# Fitting a minibinder to a Virgibacillus acetyltransferase

The surface this binder covers is a patchwork of helices, strands and loops, with exposed valine, leucine and tyrosine side chains set among acids and bases. It belongs to an acetyltransferase (GNAT) domain-containing protein from Virgibacillus, and the binder is a 70-residue miniprotein.

Target sequence: MYKLREVKYEDYEAINLLTNNKENTHLHDDVSYMEQAFFDRMLVDESIRWYAVEKDAHIRAFVLFQLDVSTKEIHIDRFTIDAAYKNKGLNEHLYSKVERLAERKSFTKMRTEISTTELDVYDFFESKGWIKAENGSYVLTMKK

Starting binder: SVVSLNGFLVAGKYVEMAMDLPVEDPEAMARVEAAWASGDKEAIREAIQEFQRRRPKLRLEQFEKELAAQ

Structure prediction before any mutation:
């Protein structure tokens, strides 16, 4: 059974294990290992949201995003899916969490940067209505 | 329509909505900052775990406060 939860202090090694596996789906092909001090600071930063999908007591996917309350914008920093769980709908579960929060809290825009050879990542965001902006970022303008 | 939350029996939908709220916890954050300054890895772990343990209750309290204000 798939369980959606927040990332915890104890997840440091699991998060980096997923991050360091280049066969996994990422937003950026050059994504890198996260130092403990940086991981720790993000866990207590209330502008950061970090959700994971768990299966069989292991993290199989996660999303890290930032809430910018001054601009009413969300920035998705990381979006990672375990290669063994590709096409199991984990991307849809994580994306839906971000989207529902944006709608519930009246955010007006979401942004991310995508730099990968995995074309399915671009297709996923474009299928949700995201458009490449002039600065190269992918942007979704929220209706309302 | 207004939905009332009674006690600690919270539907999964309302718990999920509350868990996303930004809340301030200056007391817990002060302990995290003191632990960082100490450089003591065990103190840092304990402070962050305490910060995370307090967060769901604070988020639920803020959610209930906002709902009551509508």
């Amino acid at each position: 059974m798939y369980k959606l939860r927040e990332v915890k202090y104890e997840d440091y090694e699991a998060i980096n294990l997923l991050t360091n596996n280049k066969e996994n789906t990422h937003l950026h092909d050059d994504v890198s290992y996260m130092e403990q001090a940086f991981f720790d600071r993000m866990l207590v930063d209330e502008s950061i949201r970090w959700y994971a999908v768990e299966k069989d007591a292991h993290i199989r996917a996660f999303v890290l995003f930032q809430l910018d309350v001054s601009t009413k914008e969300i920035h998705i920093d990381r979006f990672t899916i375990d290669a063994a769980y590709k096409n199991k709908g984990l991307n849809e579960h994580l994306y839906s969490k971000v989207e529902r929060l944006a709608e519930r809290k009246s955010f007006t825009k979401m942004r991310t940067e995508i730099s990968t050879t995995e074309l399915d990542v671009y297709d996923f965001f474009e299928s949700k209505g995201w458009i490449k902006a002039e600065n190269g970022s992918y942007v979704l303008t929220m209706k309302k | 329509s207004v939905v009332s939350l009674n006690g600690f029996l919270v539907a999964g939908k309302y718990v999920e909505m509350a868990m996303d709220l930004p809340v301030e916890d200056p007391e817990a954050m002060a302990r995290v900052e003191a632990a960082w300054a100490s450089g003591d890895k065990e103190a840092i772990r304990e402070a962050i775990q305490e910060f995370q343990r307090r967060r769901p209750k604070l988020r639920l309290e803020q959610f209930e406060k906002e709902l009551a204000a509508q």

All the structures and binding effects here come from computation, and none has been measured. Each mutant is built on the best design so far and compared with it. Mutations always refer to the binder.

## Helix 1, helix 2 and the loop between them

Suppose I'm deciding whether to order K13P. Does it bind better or worse than the starting design?

Prediction: better, so K13P is carried forward. Neither lysine nor proline at this helix 1 position makes steady contact with the target. The differences appear elsewhere: binder G7 gains a backbone hydrogen bond with target Y2, and binder F8 settles against target Y2 and L90, while binder L21 loses its backbone bond to target R49. Proline restricts the backbone, so it may help position the loop that precedes it.

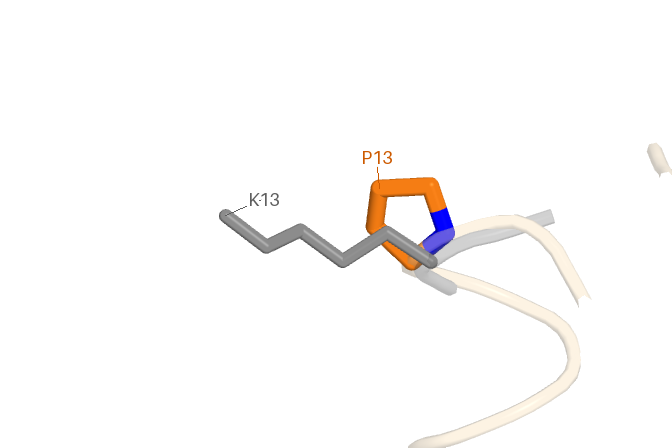
K13P, with no target residue near enough to draw; close-ups show old side chains in gray, new ones in orange and target residues in blue. Only one of the repeated predictions is pictured each time, with dashes for its possible hydrogen bonds; the discussion ignores those that don't recur across predictions.

Does L21I compromise recognition of the target?

Prediction: no, recognition is essentially unaffected, and L21 stays. In this loop, leucine and isoleucine both only graze target E46, R49 and K105. Reshaping a hydrophobic side chain probably matters little when it is so loosely engaged.

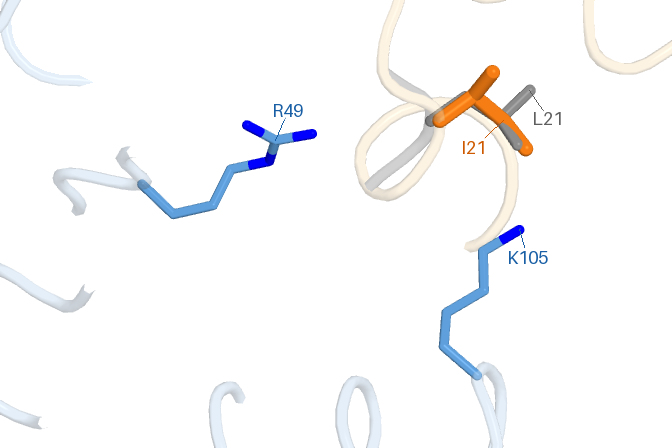
L21I beside target R49 and K105.

Does W36M leave binding intact?

Prediction: yes, essentially untouched, and the mutation is not kept. The helix 2 tryptophan rests on target R41. The more flexible methionine reaches both D40 and R41, and binder E33 picks up a salt bridge with R41. The large aromatic ring appears dispensable.

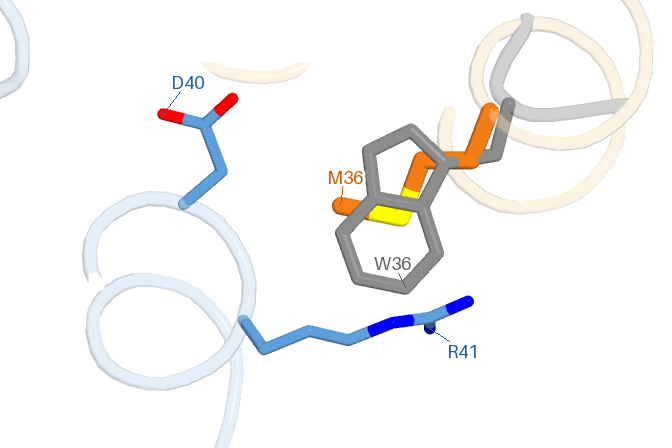
W36M with target D40 and R41.

## The N-terminal loop

What is L9E likely to do to binding?

Prediction: likely nothing, so L9 remains. Like leucine, glutamate lies against target M1 and K3 and keeps the backbone hydrogen bond with target Y2. That bond needs no particular side chain, which may explain why such a big change in chemistry is tolerated.

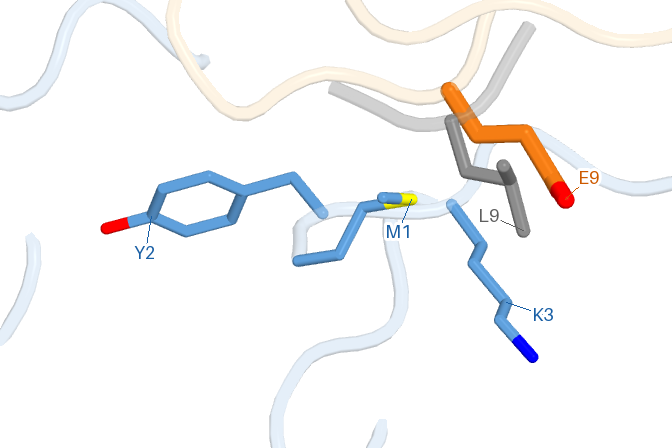
L9E alongside target M1, Y2 and K3.

Does F8W strengthen, weaken or preserve binding, at a best estimate?

Prediction: it preserves binding, and the design keeps F8. Phenylalanine in this loop sits against target Y2, L90 and H93. Tryptophan retains those neighbors and extends to V53, so there seems to be room for a larger ring but little reward for it.

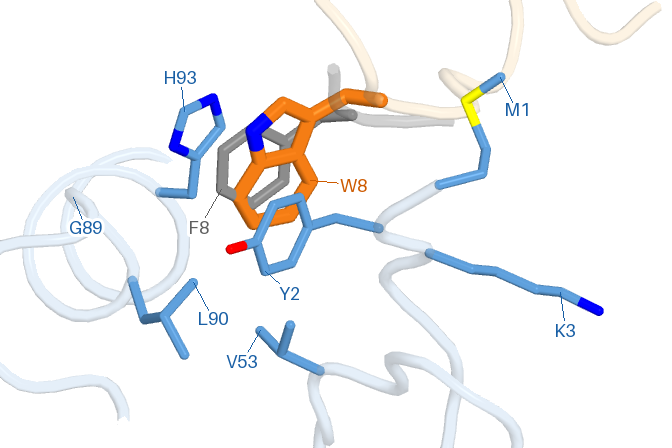
F8W among target residues including Y2, V53, L90 and H93.

## Around target Y51, V44 and H93

Would D20Y be a step backward?

Prediction: no, more like standing still, so D20 stays. This helix 1 aspartate forms salt bridges with target K97 and R104. Tyrosine gives them up but adds packing on target Y51, keeping the L101 contact and the backbone bond to R49. Elsewhere, binder E66 pairs with target K105, binder E16 leans on K97, and binder L21 regains its bond to R49. The gains may offset the lost charge pairs.

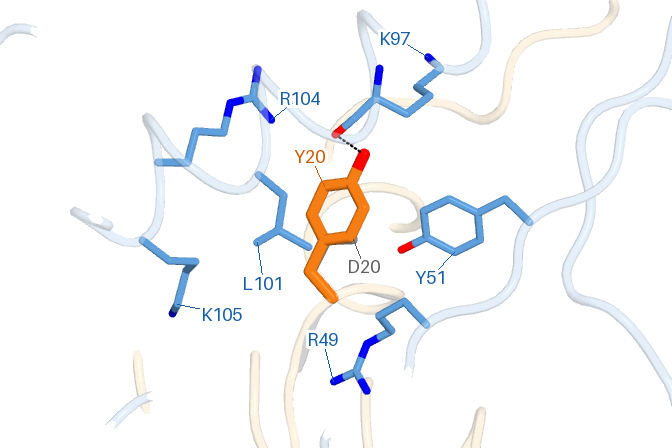
D20Y with target R49, Y51, K97, L101, R104 and K105.

If I order F51S, should I expect better or worse binding?

Prediction: much worse, and it is dropped. The helix 3 phenylalanine covers target V44, which the small, polar serine hardly reaches. Leaving that hydrophobic side chain less buried is the likely cost, and new contacts from binder L21 to target R49 and K105 do not make up for it.

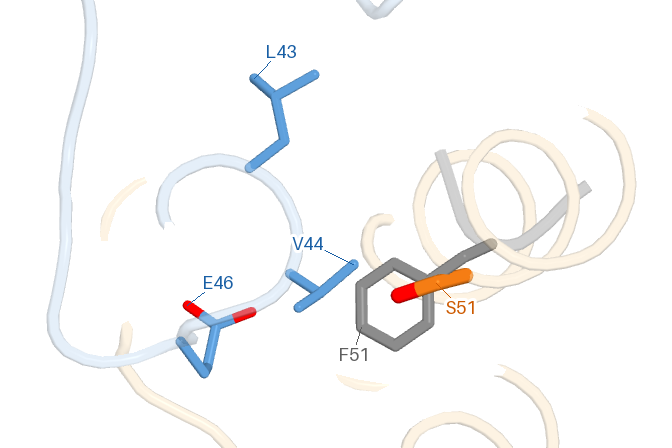
F51S facing target L43, V44 and E46.

Does V10M compromise recognition?

Prediction: yes, recognition suffers, so V10 is retained. Valine in the N-terminal loop only brushes target H93, and methionine has no lasting contact. The mutant also loses the backbone bond from binder G7 to target Y2, along with binder F8's packing on target Y2 and L90. The branched valine may help hold the loop in shape.

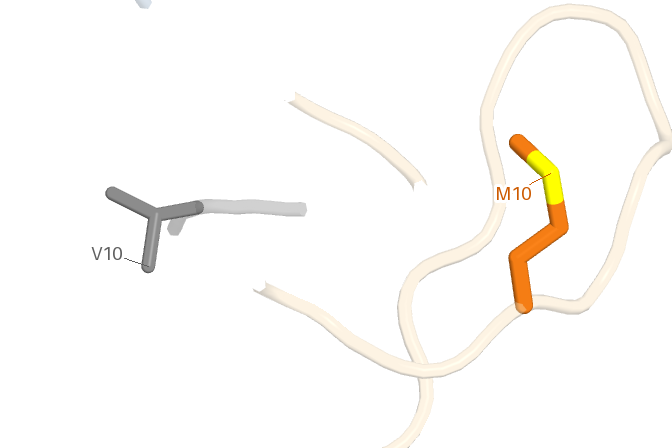
V10M, with the old binder laid onto the new pose and no target residue near enough to draw.

Does M19D leave binding intact?

Prediction: yes, much as it was, and M19 stays. The helix 1 methionine lies on target Y51, whereas the shorter aspartate only skims Y51 and R49. Binder D20 also loses its salt bridge with target K97. In return, binder E16, D20 and L21 gain contacts with target R104, K105 and R49 respectively, which suggests this stretch has more than one way to settle.

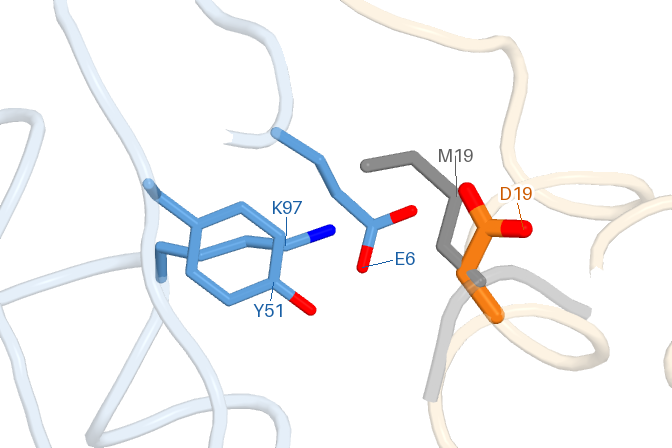
M19D near target E6, Y51 and K97.

## Helix 3 and the loops across the interface

What is V23K likely to do to binding?

Prediction: likely diminish it sharply, so it is set aside. The backbone of this loop valine hydrogen-bonds to target E46. Lysine might seem a natural partner for that acid, but it scarcely touches E46, and the binder adopts a different pose. Perhaps the long, charged side chain unsettles the loop; the contacts alone do not reveal the cause.

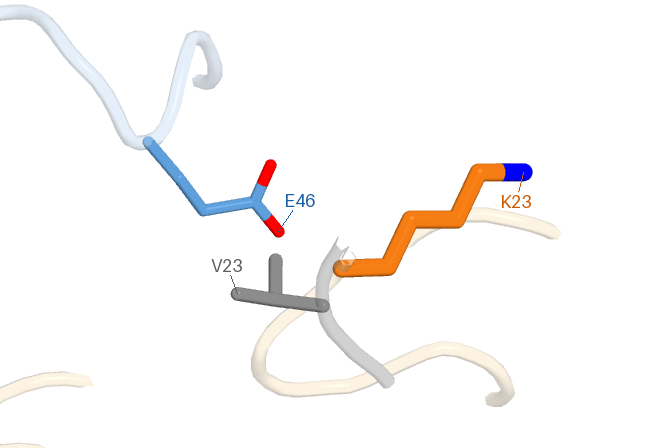
V23K and target E46, with the old binder laid onto the new pose.

By the best estimate, does G7N+V23I+R45Y strengthen, weaken or preserve binding?

Prediction: it weakens binding greatly, and none of these mutations is kept. In the loops, binder N7 keeps the backbone bond to target Y2 and adds packing there, while I23 keeps the bond to target E46. On helix 3, tyrosine meets target Y9 as arginine did, though binder Q49 stops packing on that ring. These modest changes do not explain so large a drop, and no single mutation can be blamed.

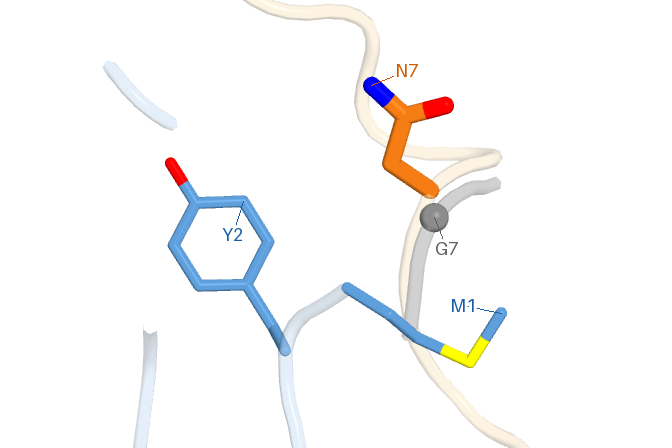
G7N next to target M1 and Y2.

Would L21E be a step backward?

Prediction: no, nor a step forward, so L21 stays. Glutamate turns a glancing loop contact into a salt bridge with target K105, and binder E16 gains a backbone hydrogen bond involving target K97. An exposed charge pair may barely repay the cost of displacing water. With leucine, isoleucine and glutamate all faring alike, this position looks permissive.

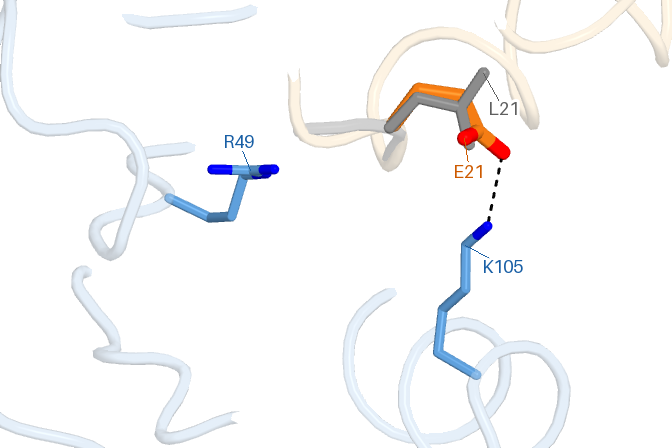
L21E beside target R49 and K105.

Say I order F51L: does it bind better or worse than the best design so far?

Prediction: worse, so F51 stays. Leucine still rests on target V44, and binder R55 even adds packing and a hydrogen bond to that residue's backbone. The loss is smaller than with serine, suggesting that hydrophobic bulk helps here and that the broad phenyl ring fits best of the three.

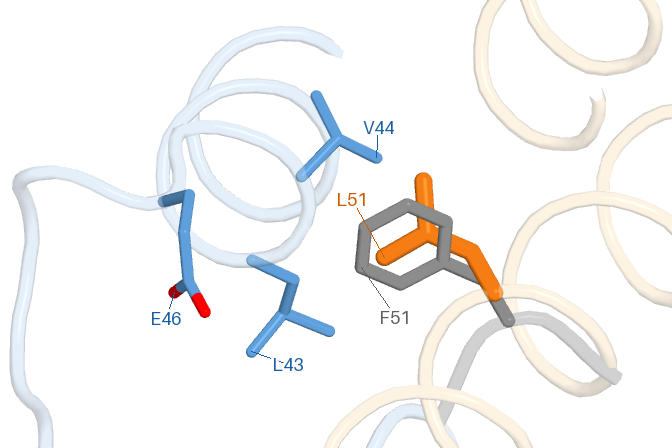
F51L facing target L43, V44 and E46.

Does P22D compromise recognition?

Prediction: no, recognition improves, and P22D joins K13P in the best design so far. The loop proline makes only faint contact with target E46 and R49, while aspartate forms salt bridges with R49 and K105. Binder D20 and L21 gain backbone hydrogen bonds to K105 and R49 respectively, although binder V23 loses its bond to E46. An acid seems well placed between these basic residues, and removing proline may also let the loop adjust.

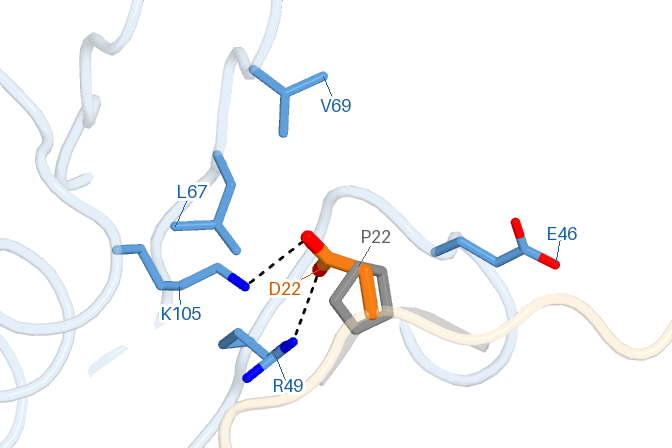
P22D with nearby target residues including E46, R49 and K105.

## Helices 2 and 3 and the patch around target Y9

Does W36M+P56A+R59K leave binding intact?

Prediction: yes, and it improves it, so all three mutations are carried forward. On helix 2, methionine trades tryptophan's contact with target V44 for one with D40, keeping R41. On helix 3, position 56 has no steady contact before or after, and lysine at 59 keeps arginine's salt bridge with target E6 and its proximity to the like-charged R49.

Elsewhere, binder E16 gains contacts with target L4 and K97, and binder M19 with target R5, while binder G7 and F8 let go of target Y2 and L90. Alanine suits a helix better than proline and could steady helix 3. W36M alone was neutral in an earlier design, but the credit here cannot be divided.

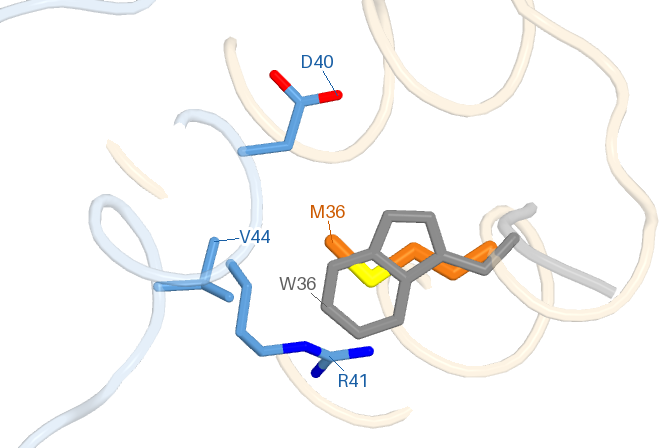
W36M with target D40, R41 and V44.

What is I48L+R55L+K59N likely to do to binding?

Prediction: likely diminish it severely, so it is discarded. All three mutations lie on helix 3. Leucine at 48 keeps target Y9 and D40 but loses isoleucine's contacts with L43 and V44. R55L removes a hydrogen bond to the backbone of target L43, and K59N removes the salt bridge with target E6. Binder D20 also loses a hydrogen bond to target Y51, while binder F8 gains packing on target Y2, V53 and L90. The combined losses plausibly explain the drop, though their shares are unknown.

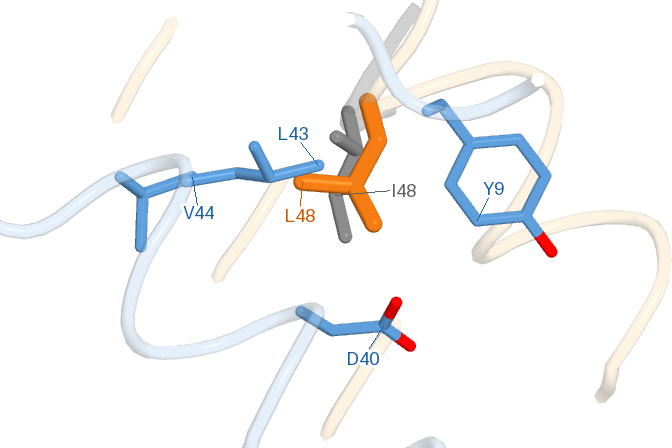
I48L among target Y9, D40, L43 and V44.

Is D25E+R45V+Q49R estimated to strengthen, weaken or preserve binding?

Prediction: it weakens binding substantially, and is not kept. Loop position 25 has no steady target contact with either acid. On helix 3, both new side chains still touch target Y9, and R49 of the binder turns glutamine's hydrogen bond with target E10 into a salt bridge. Binder D20 loses its backbone bond to target K105, while binder K59 no longer sits close to target R49. The contacts explain little of the decline, and no mutation is isolated.

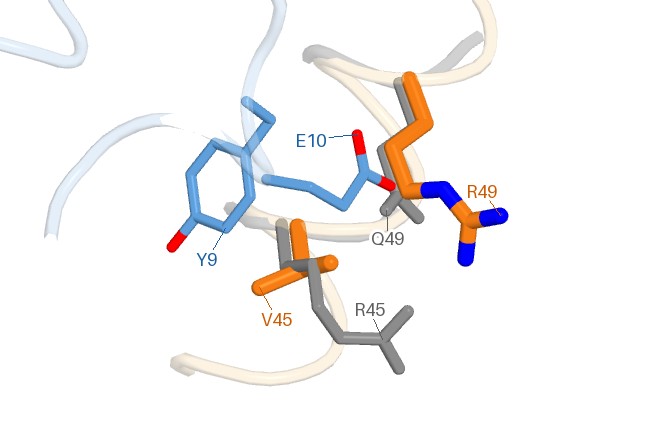
Q49R and R45V with target Y9 and E10.

## What this surface asks of a binder

The best design overall is K13P+P22D+W36M+P56A+R59K, predicted to bind far better than the starting design, with a confidently modelled interface.

Final binder: SVVSLNGFLVAGPYVEMAMDLDVEDPEAMARVEAAMASGDKEAIREAIQEFQRRRAKLKLEQFEKELAAQ

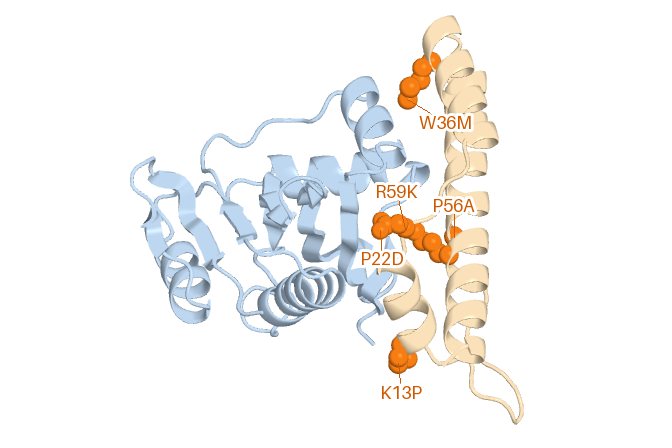
The final complex, with the target in pale blue, the binder in pale orange and side chains that differ from the start as orange spheres.

The predictions favor hydrophobic cover for target V44, supplied by binder M29, V32, I48 and F51. The evidence is clearest at 51, where phenylalanine beats both leucine and serine. They also favor an acid at binder position 22, between target R49 and K105, and proline at 13, apparently for its effect on the backbone. M36, A56 and K59 are supported as a set.

Along helix 3, the favored design keeps R45, I48 and Q49 against target Y9, Q52 and R55 hydrogen-bonded to the target backbone, and a basic residue at 59 facing target E6. Changes to these positions, where tried, came only in combinations, so their individual importance is uncertain. Binder positions 8, 9, 19, 20 and 21 tolerate the substitutions tested.

The predictions argue against shrinking F51, putting methionine at 10 or lysine at 23, or stripping several helix 3 contacts at once. They also caution against trusting a new salt bridge on sight: the same kind of contact appears in mutants predicted to be better, unchanged and much worse.